Mutations in a minibinder against a plasmid stabilization protein

The target is a plasmid stabilization protein from Brevundimonas.

Target sequence: MRVVFSRGCETDLEQIADHIAKDSPRRALSFVRELRVAARALAREPESRPKATFDPRIRRSVYGAYNLYYAVLPGELRFLAIIHGSRADDAVLFDLVKR

Starting binder sequence: MSAAQRMVKLYKMFKELAAELEDDDDFVAFLKLMHMVFRRAGINEEGERIFKEREERVKNGEDPKEVLEDLFERLREYVKKRKAEEGQ

Predicted starting complex, target first:
């Protein structure tokens, strides 16, 4: 199963890494690497995580302070967003719709 | 600390960190991260071109590891140049 990051998800990752890098470029690098490893691990068990409350086609996985939102498609695990876990569900839905 | 002094320290730190990289996704992510950090440190248009051209080479299918190694060589000369210019 392929891992695909949407353009919006790539932007989320870049913005998070840039924020971390203000204090520690080393931590920013490790975050990006670890997140990609976690995404590949999810592709091996694509239905292992709960569905998002706002859309049953979207699943959510916790990684540190962040939530990874993704859809299970034929032959592909598509990551849609990486959003800080403090964000309320309606704010998350609003962000995803705007994309 | 001057922009050139910051860039010297960043160059050395990234070169040390690069030894930990193993796969193409790591090399691509590292290139992008370096670009963002050096931009914040105050690279000029020449510095911006150094990064953008290498990002384009990776998009065009060149081996990210080789592109990153070339980046370090070119960046070393750029940082030395910027340091010399600040001494003028």
């Amino acid at each position: 199963m392929r891992v695909v990051f949407s353009r919006g998800c790539e932007t989320d990752l870049e913005q998070i890494a840039d924020h971390i890098a203000k204090d520690s470029p080393r931590r920013a690098l490790s975050f990006v690497r670890e997140l990609r490893v976690a995404a590949r691990a999810l592709a091996r068990e694509p239905e292992s995580r709960p569905k998002a409350t706002f859309d049953p086609r979207i699943r959510r996985s916790v990684y540190g302070a962040y939530n990874l939102y993704y859809a299970v498609l034929p032959g592909e695990l598509r990551f849609l967003a990486i959003i800080h876990g403090s964000r309320a569900d309606d704010a998350v839905l609003f962000d995803l719709v705007k994309r | 600390m001057s922009a050139a002094q910051r860039m010297v320290k960043l160059y050395k730190m990234f070169k040390e960190l690069a030894a930990e990289l193993e796969d193409d996704d790591d090399f691509v992510a590292f290139l992008k991260l370096m670009h963002m950090v050096f931009r914040r440190a105050g690279i000029n248009e020449e510095g911006e071109r150094i990064f953008k051209e290498r990002e384009e080479r990776v998009k065009n299918g060149e081996d990210p590891k080789e592109v990153l190694e070339d980046l370090f060589e070119r960046l070393r000369e750029y940082v030395k140049k910027r340091k010399a210019e600040e001494g003028q």

All structures and binding effects described here come from computation, and none has been measured in a laboratory.

The first candidate, E16Q with L33F, is far inferior to the starting design by the score. Binder Glu16 only grazes target Arg26, whereas Leu33 sits against target Ala28 and Leu29. The mutant cannot be placed reliably on the target. A phenyl ring may be too bulky at 33, though the two mutations cannot be separated.

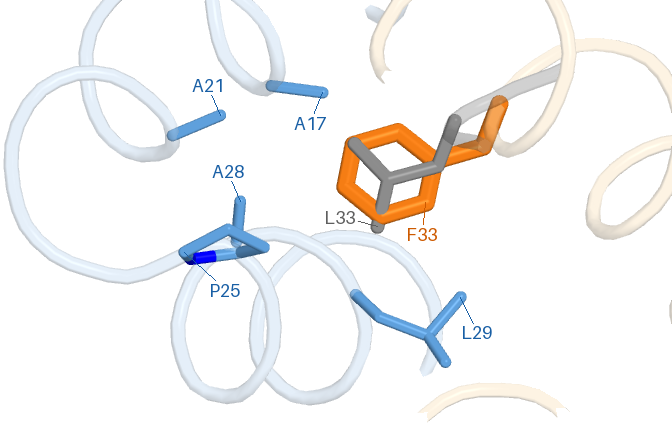
L33F is shown near target Ala28 and Leu29, with the old side chain gray, the new one orange and target residues blue. Throughout, dashed lines are the polar contacts of just the one model drawn; the discussion ignores those that don't recur across predictions.

Pairing M13L with F30D lowers predicted affinity. Binder Met13 rests on target Pro25, and Phe30 on target Leu29. No dependable complex emerges, but a carboxylate facing a leucine is a plausible cost.

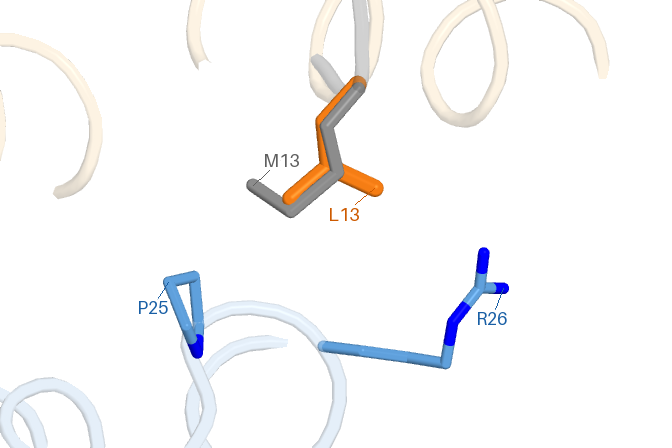
M13L is overlaid on the earlier pose beside target Pro25 and Arg26.

D26W with R40D is predicted to destabilize the complex. Both original residues form salt bridges, binder Asp26 to target Arg33 and binder Arg40 to target Asp18. The new geometry is uncertain, but neither bridge can survive, and Asp40 probably repels the target aspartate.

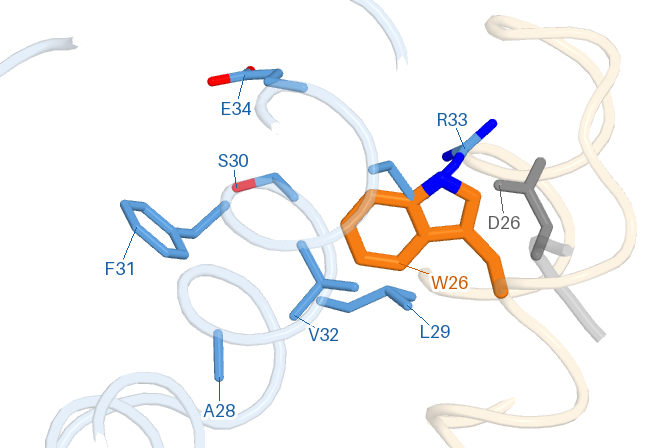
D26W is overlaid on the earlier pose near target Leu29 and Arg33.

With L17Q and K32Y, the candidate is expected to be a much weaker binder and has no well-defined placement. Binder Leu17 lies against target Arg26, while Lys32 pairs with target Glu14. Making the first polar or removing the charge of the second could each be responsible.

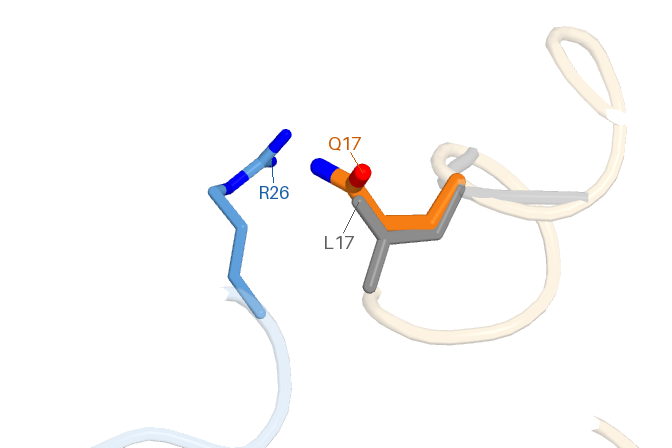
L17Q is overlaid on the earlier pose beside target Arg26.

M36V plus R40S is inferior by the score. Binder Met36 only brushes target Glu14 and Asp18, but binder Arg40 bridges to Asp18 and leans on target Lys22. Serine has neither the charge nor the reach for that, making it the likelier cause, although the mutant's contacts are unresolved.

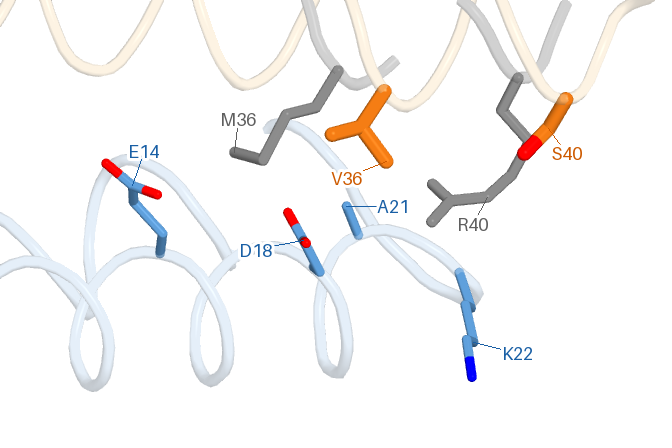
R40S and M36V appear with target Glu14, Asp18 and Lys22.

For M13I with D25F, predicted affinity is much lower. Binder Met13 contacts target Pro25, and Asp25 hardly reaches target Arg36. With no trustworthy model of the new interface, these modest contacts do not explain so large a loss.

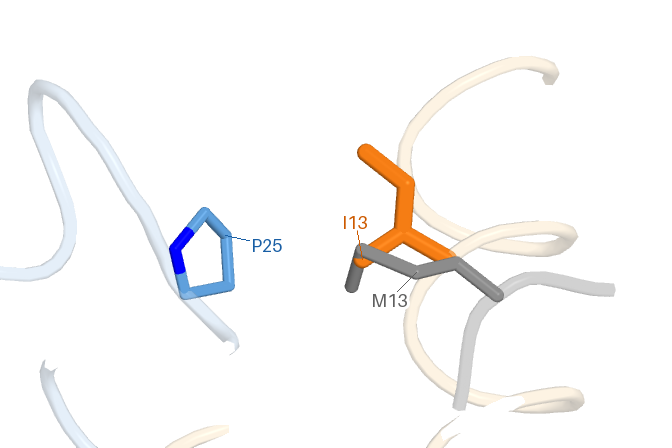
M13I is shown beside target Pro25.

D25E with F30L is predicted to stabilize the complex, and this candidate replaces the start as the working design. Binder Glu25 now lies along target Arg36 and forms salt bridges with it and with target Arg40, presumably because the extra methylene supplies the reach that aspartate lacks. Binder Leu30 keeps the contact that phenylalanine makes with target Leu29. Elsewhere, binder Leu33 leaves target Ala28, and Val37 leaves target Pro25. The new bridges are an attractive explanation, but the smaller residue at 30 may also contribute.

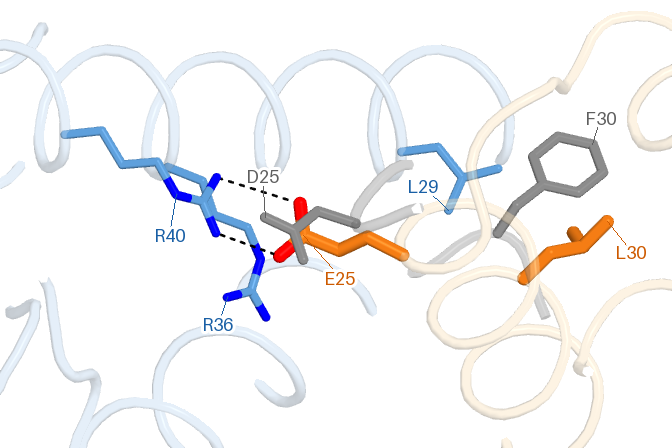
D25E and F30L appear with target Leu29, Arg36 and Arg40.

Adding E20F and L33M gives a candidate far inferior by the score. In the working design, binder Glu20 pairs with target Arg26, and Leu33 nestles against target Ala17 and Pro25. The mutant settles into no clear position, perhaps because the salt bridge is gone or because methionine fits this patch less well than a branched residue.

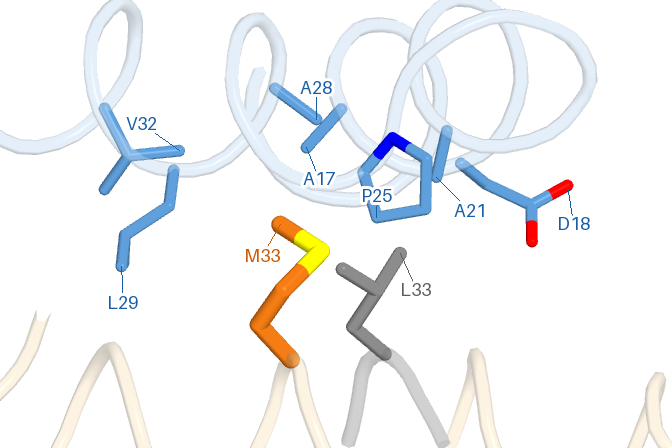
L33M is shown among target Ala17, Pro25, Ala28 and Leu29.

L17M with M36V leaves predicted affinity about the same, and the working design stands. Like the residues they replace, binder Met17 contacts target Arg26 and Leu29, and Val36 contacts target Asp18. Binder Glu16 gains a salt bridge to target Arg26 and Leu33 regains target Ala28, without net benefit. The tolerance of valine here supports blaming R40S for the earlier loss.

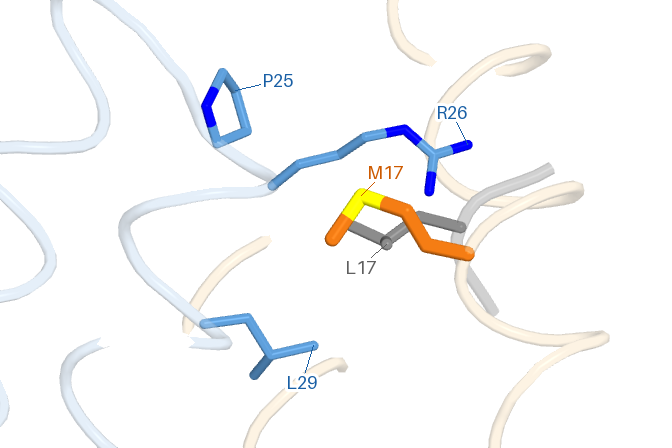
L17M appears with target Pro25, Arg26 and Leu29.

At the same positions, L17K and M36R are predicted to destabilize the complex severely, leaving its arrangement undefined. Binder Leu17 touches target Arg26 and Leu29, unwelcoming neighbors for a lysine. Arginine in place of binder Met36 might seem to suit the adjacent target Asp18, but it does not rescue this pair.

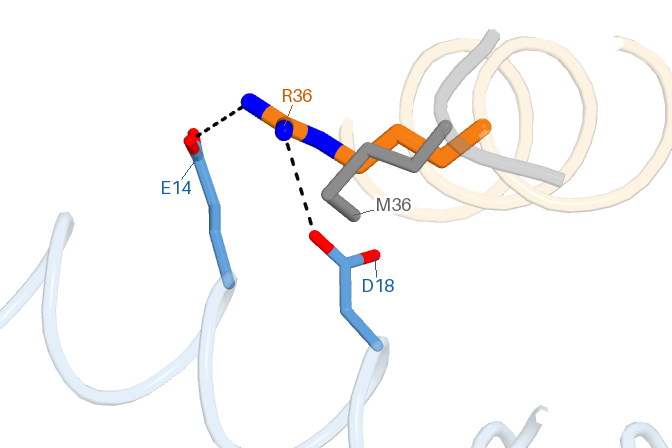
M36R is shown near target Glu14 and Asp18.

E20Y with L33I is roughly level by the score and is not carried forward. Binder Tyr20 gives up the bridge to target Arg26 and finds no lasting partner, while Ile33 contacts target Ala28 and Leu29 instead of Ala17 and Pro25. Binder Val37 returns to target Pro25, and binder Arg40 adds a hydrogen bond to the backbone of target Asp18. Either these gains compensate or the lost bridge matters little.

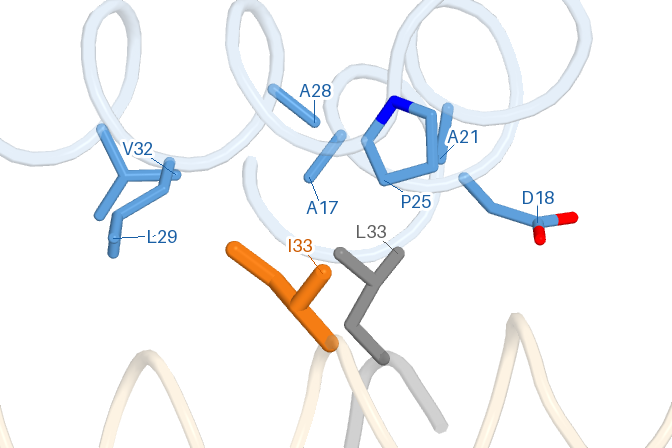
L33I is shown among target Ala17, Pro25, Ala28 and Leu29.

The candidate carrying E25G and R40K is expected to be a far weaker binder, and its contacts cannot be assigned. Glycine removes the bridges from binder Glu25 to target Arg36 and Arg40, and may loosen the helix. Lysine keeps the charge of binder Arg40, but may engage target Asp18 less well than a guanidinium group does.

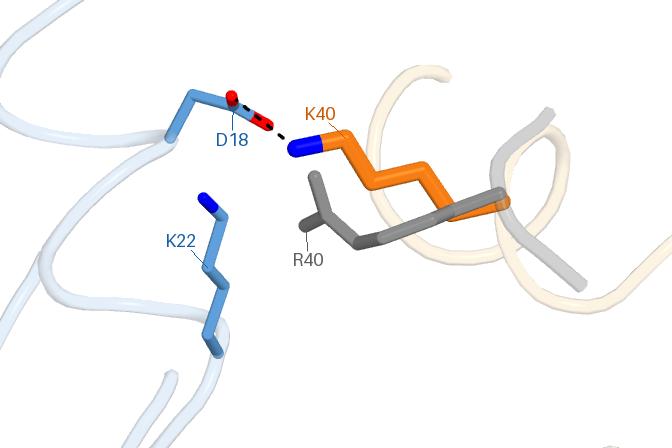
R40K appears with target Asp18 and Lys22.

When E20Y is combined with M36K, predicted affinity is much lower. The binder gives up the Glu20 bridge to target Arg26 and the methionine against target Asp18, and no reliable binding mode remains. Since Tyr20 is tolerated alongside L33I, suspicion falls on Lys36. Despite the acidic neighbors, this position may prefer a nonpolar side chain.

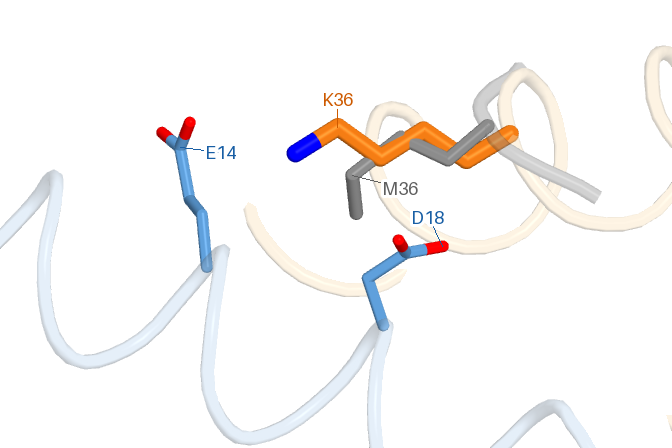
M36K is shown near target Glu14 and Asp18.

D26Y with R40Y is predicted to destabilize the complex greatly. The rings cannot be located with confidence, but neutral tyrosines cannot replace the salt bridges from binder Asp26 to target Arg33 and from binder Arg40 to target Asp18. Their bulk may add to the cost.

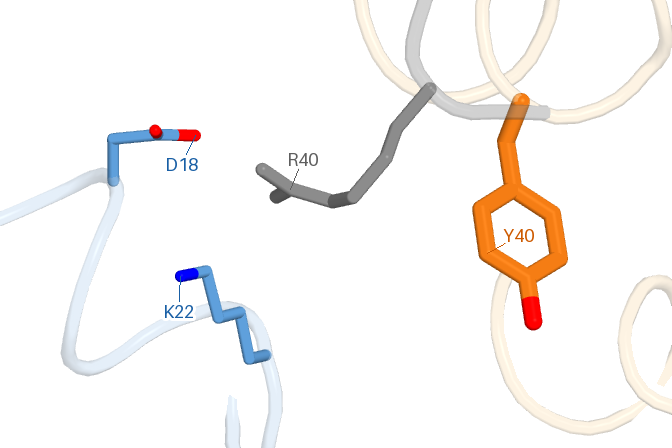
R40Y is overlaid on the earlier pose near target Asp18 and Lys22.

M13E with L17M is superior by the score and becomes the working design. Binder Glu13 keeps the contact with target Pro25, Met17 adds that proline to the existing contacts with target Arg26 and Leu29, and binder Leu33 regains target Ala28. L17M brings no gain when paired with M36V, so Glu13 or the combination may matter. A negative charge near target Arg26 could help, although Glu13 forms no salt bridge in the model.

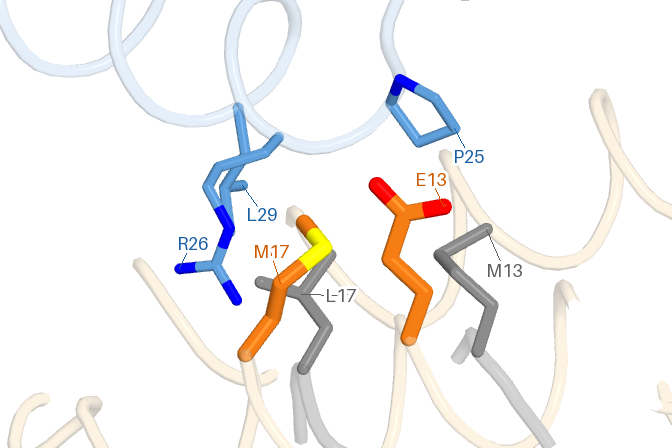
L17M and M13E appear with target Pro25, Arg26 and Leu29.

With D26Q and K32R added, predicted affinity is higher, and both enter the working design. Binder Gln26 rests against target Arg33 without aspartate's salt bridge, while Arg32 preserves lysine's bridge to target Glu14. Binder Leu33 also picks up target Pro25. A charge at 26 thus appears dispensable here. The gain may reflect arginine's pairing geometry or closer packing, but neither mutation is tested alone.

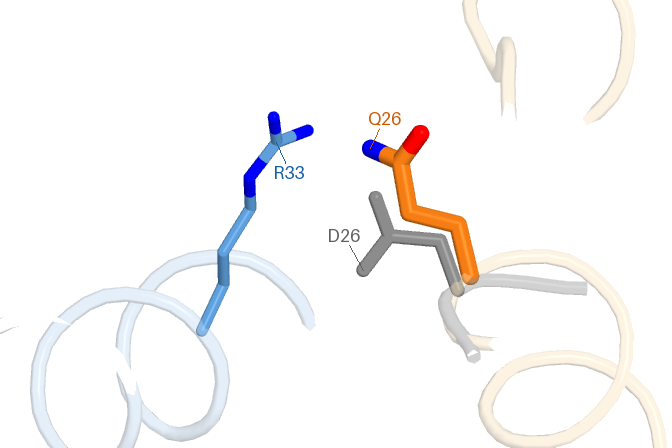
D26Q is shown beside target Arg33.

E25D with R40S is expected to make a much weaker binder. Binder Asp25 holds neither target Arg36 nor target Arg40. Binder Ser40 merely skims target Asp18, losing the salt bridge, the backbone hydrogen bond and the contact with target Lys22. Binder Leu33 also comes away from target Ala17 and Pro25, suggesting that shortening side chains at both ends of the second helix unseats its middle.

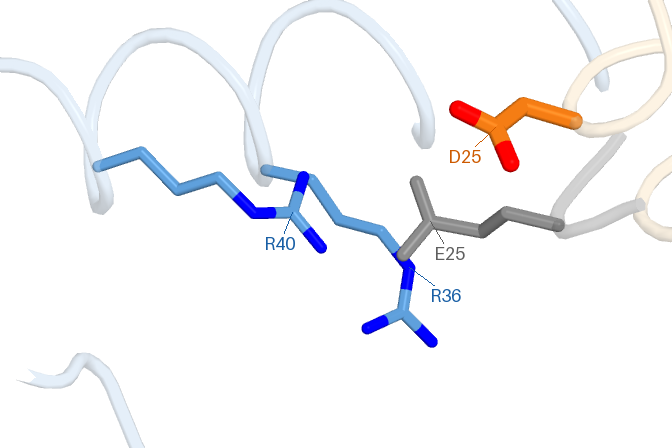
E25D appears with target Arg36 and Arg40.

The best design overall carries M13E, L17M, D25E, D26Q, F30L and K32R. It is far superior to the start by the score, and its interface is predicted with confidence.

Final binder sequence: MSAAQRMVKLYKEFKEMAAELEDDEQFVALLRLMHMVFRRAGINEEGERIFKEREERVKNGEDPKEVLEDLFERLREYVKKRKAEEGQ

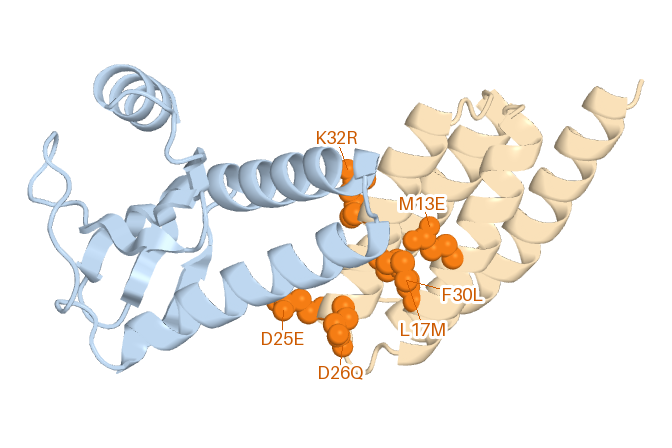
The final complex shows the target in pale blue and the binder in pale orange, with side chains that differ from the start as orange spheres.

The predictions favor a nonpolar center flanked by long, complementary charges. On the binder's second helix, that means glutamate at 25 for target Arg36 and Arg40, arginine at 40 for target Asp18, and a positive residue at 32 for target Glu14. In the center, they favor leucine at 30, leucine or isoleucine at 33, and methionine or leucine at 17, covering the target surface around Pro25 and Leu29 with help from binder Phe14 and Leu21. Binder position 36 accepts methionine or valine, 13 accepts glutamate and 26 accepts glutamine, while the salt bridge from 20 seems negotiable.

The predictions disfavor shortening binder Glu25, replacing binder Arg40, placing polar or charged residues at 17 or 30, adding positive charge at 36, and introducing aromatic rings at 25, 26 or 33. Each of these preferences is inferred from mutations made in pairs.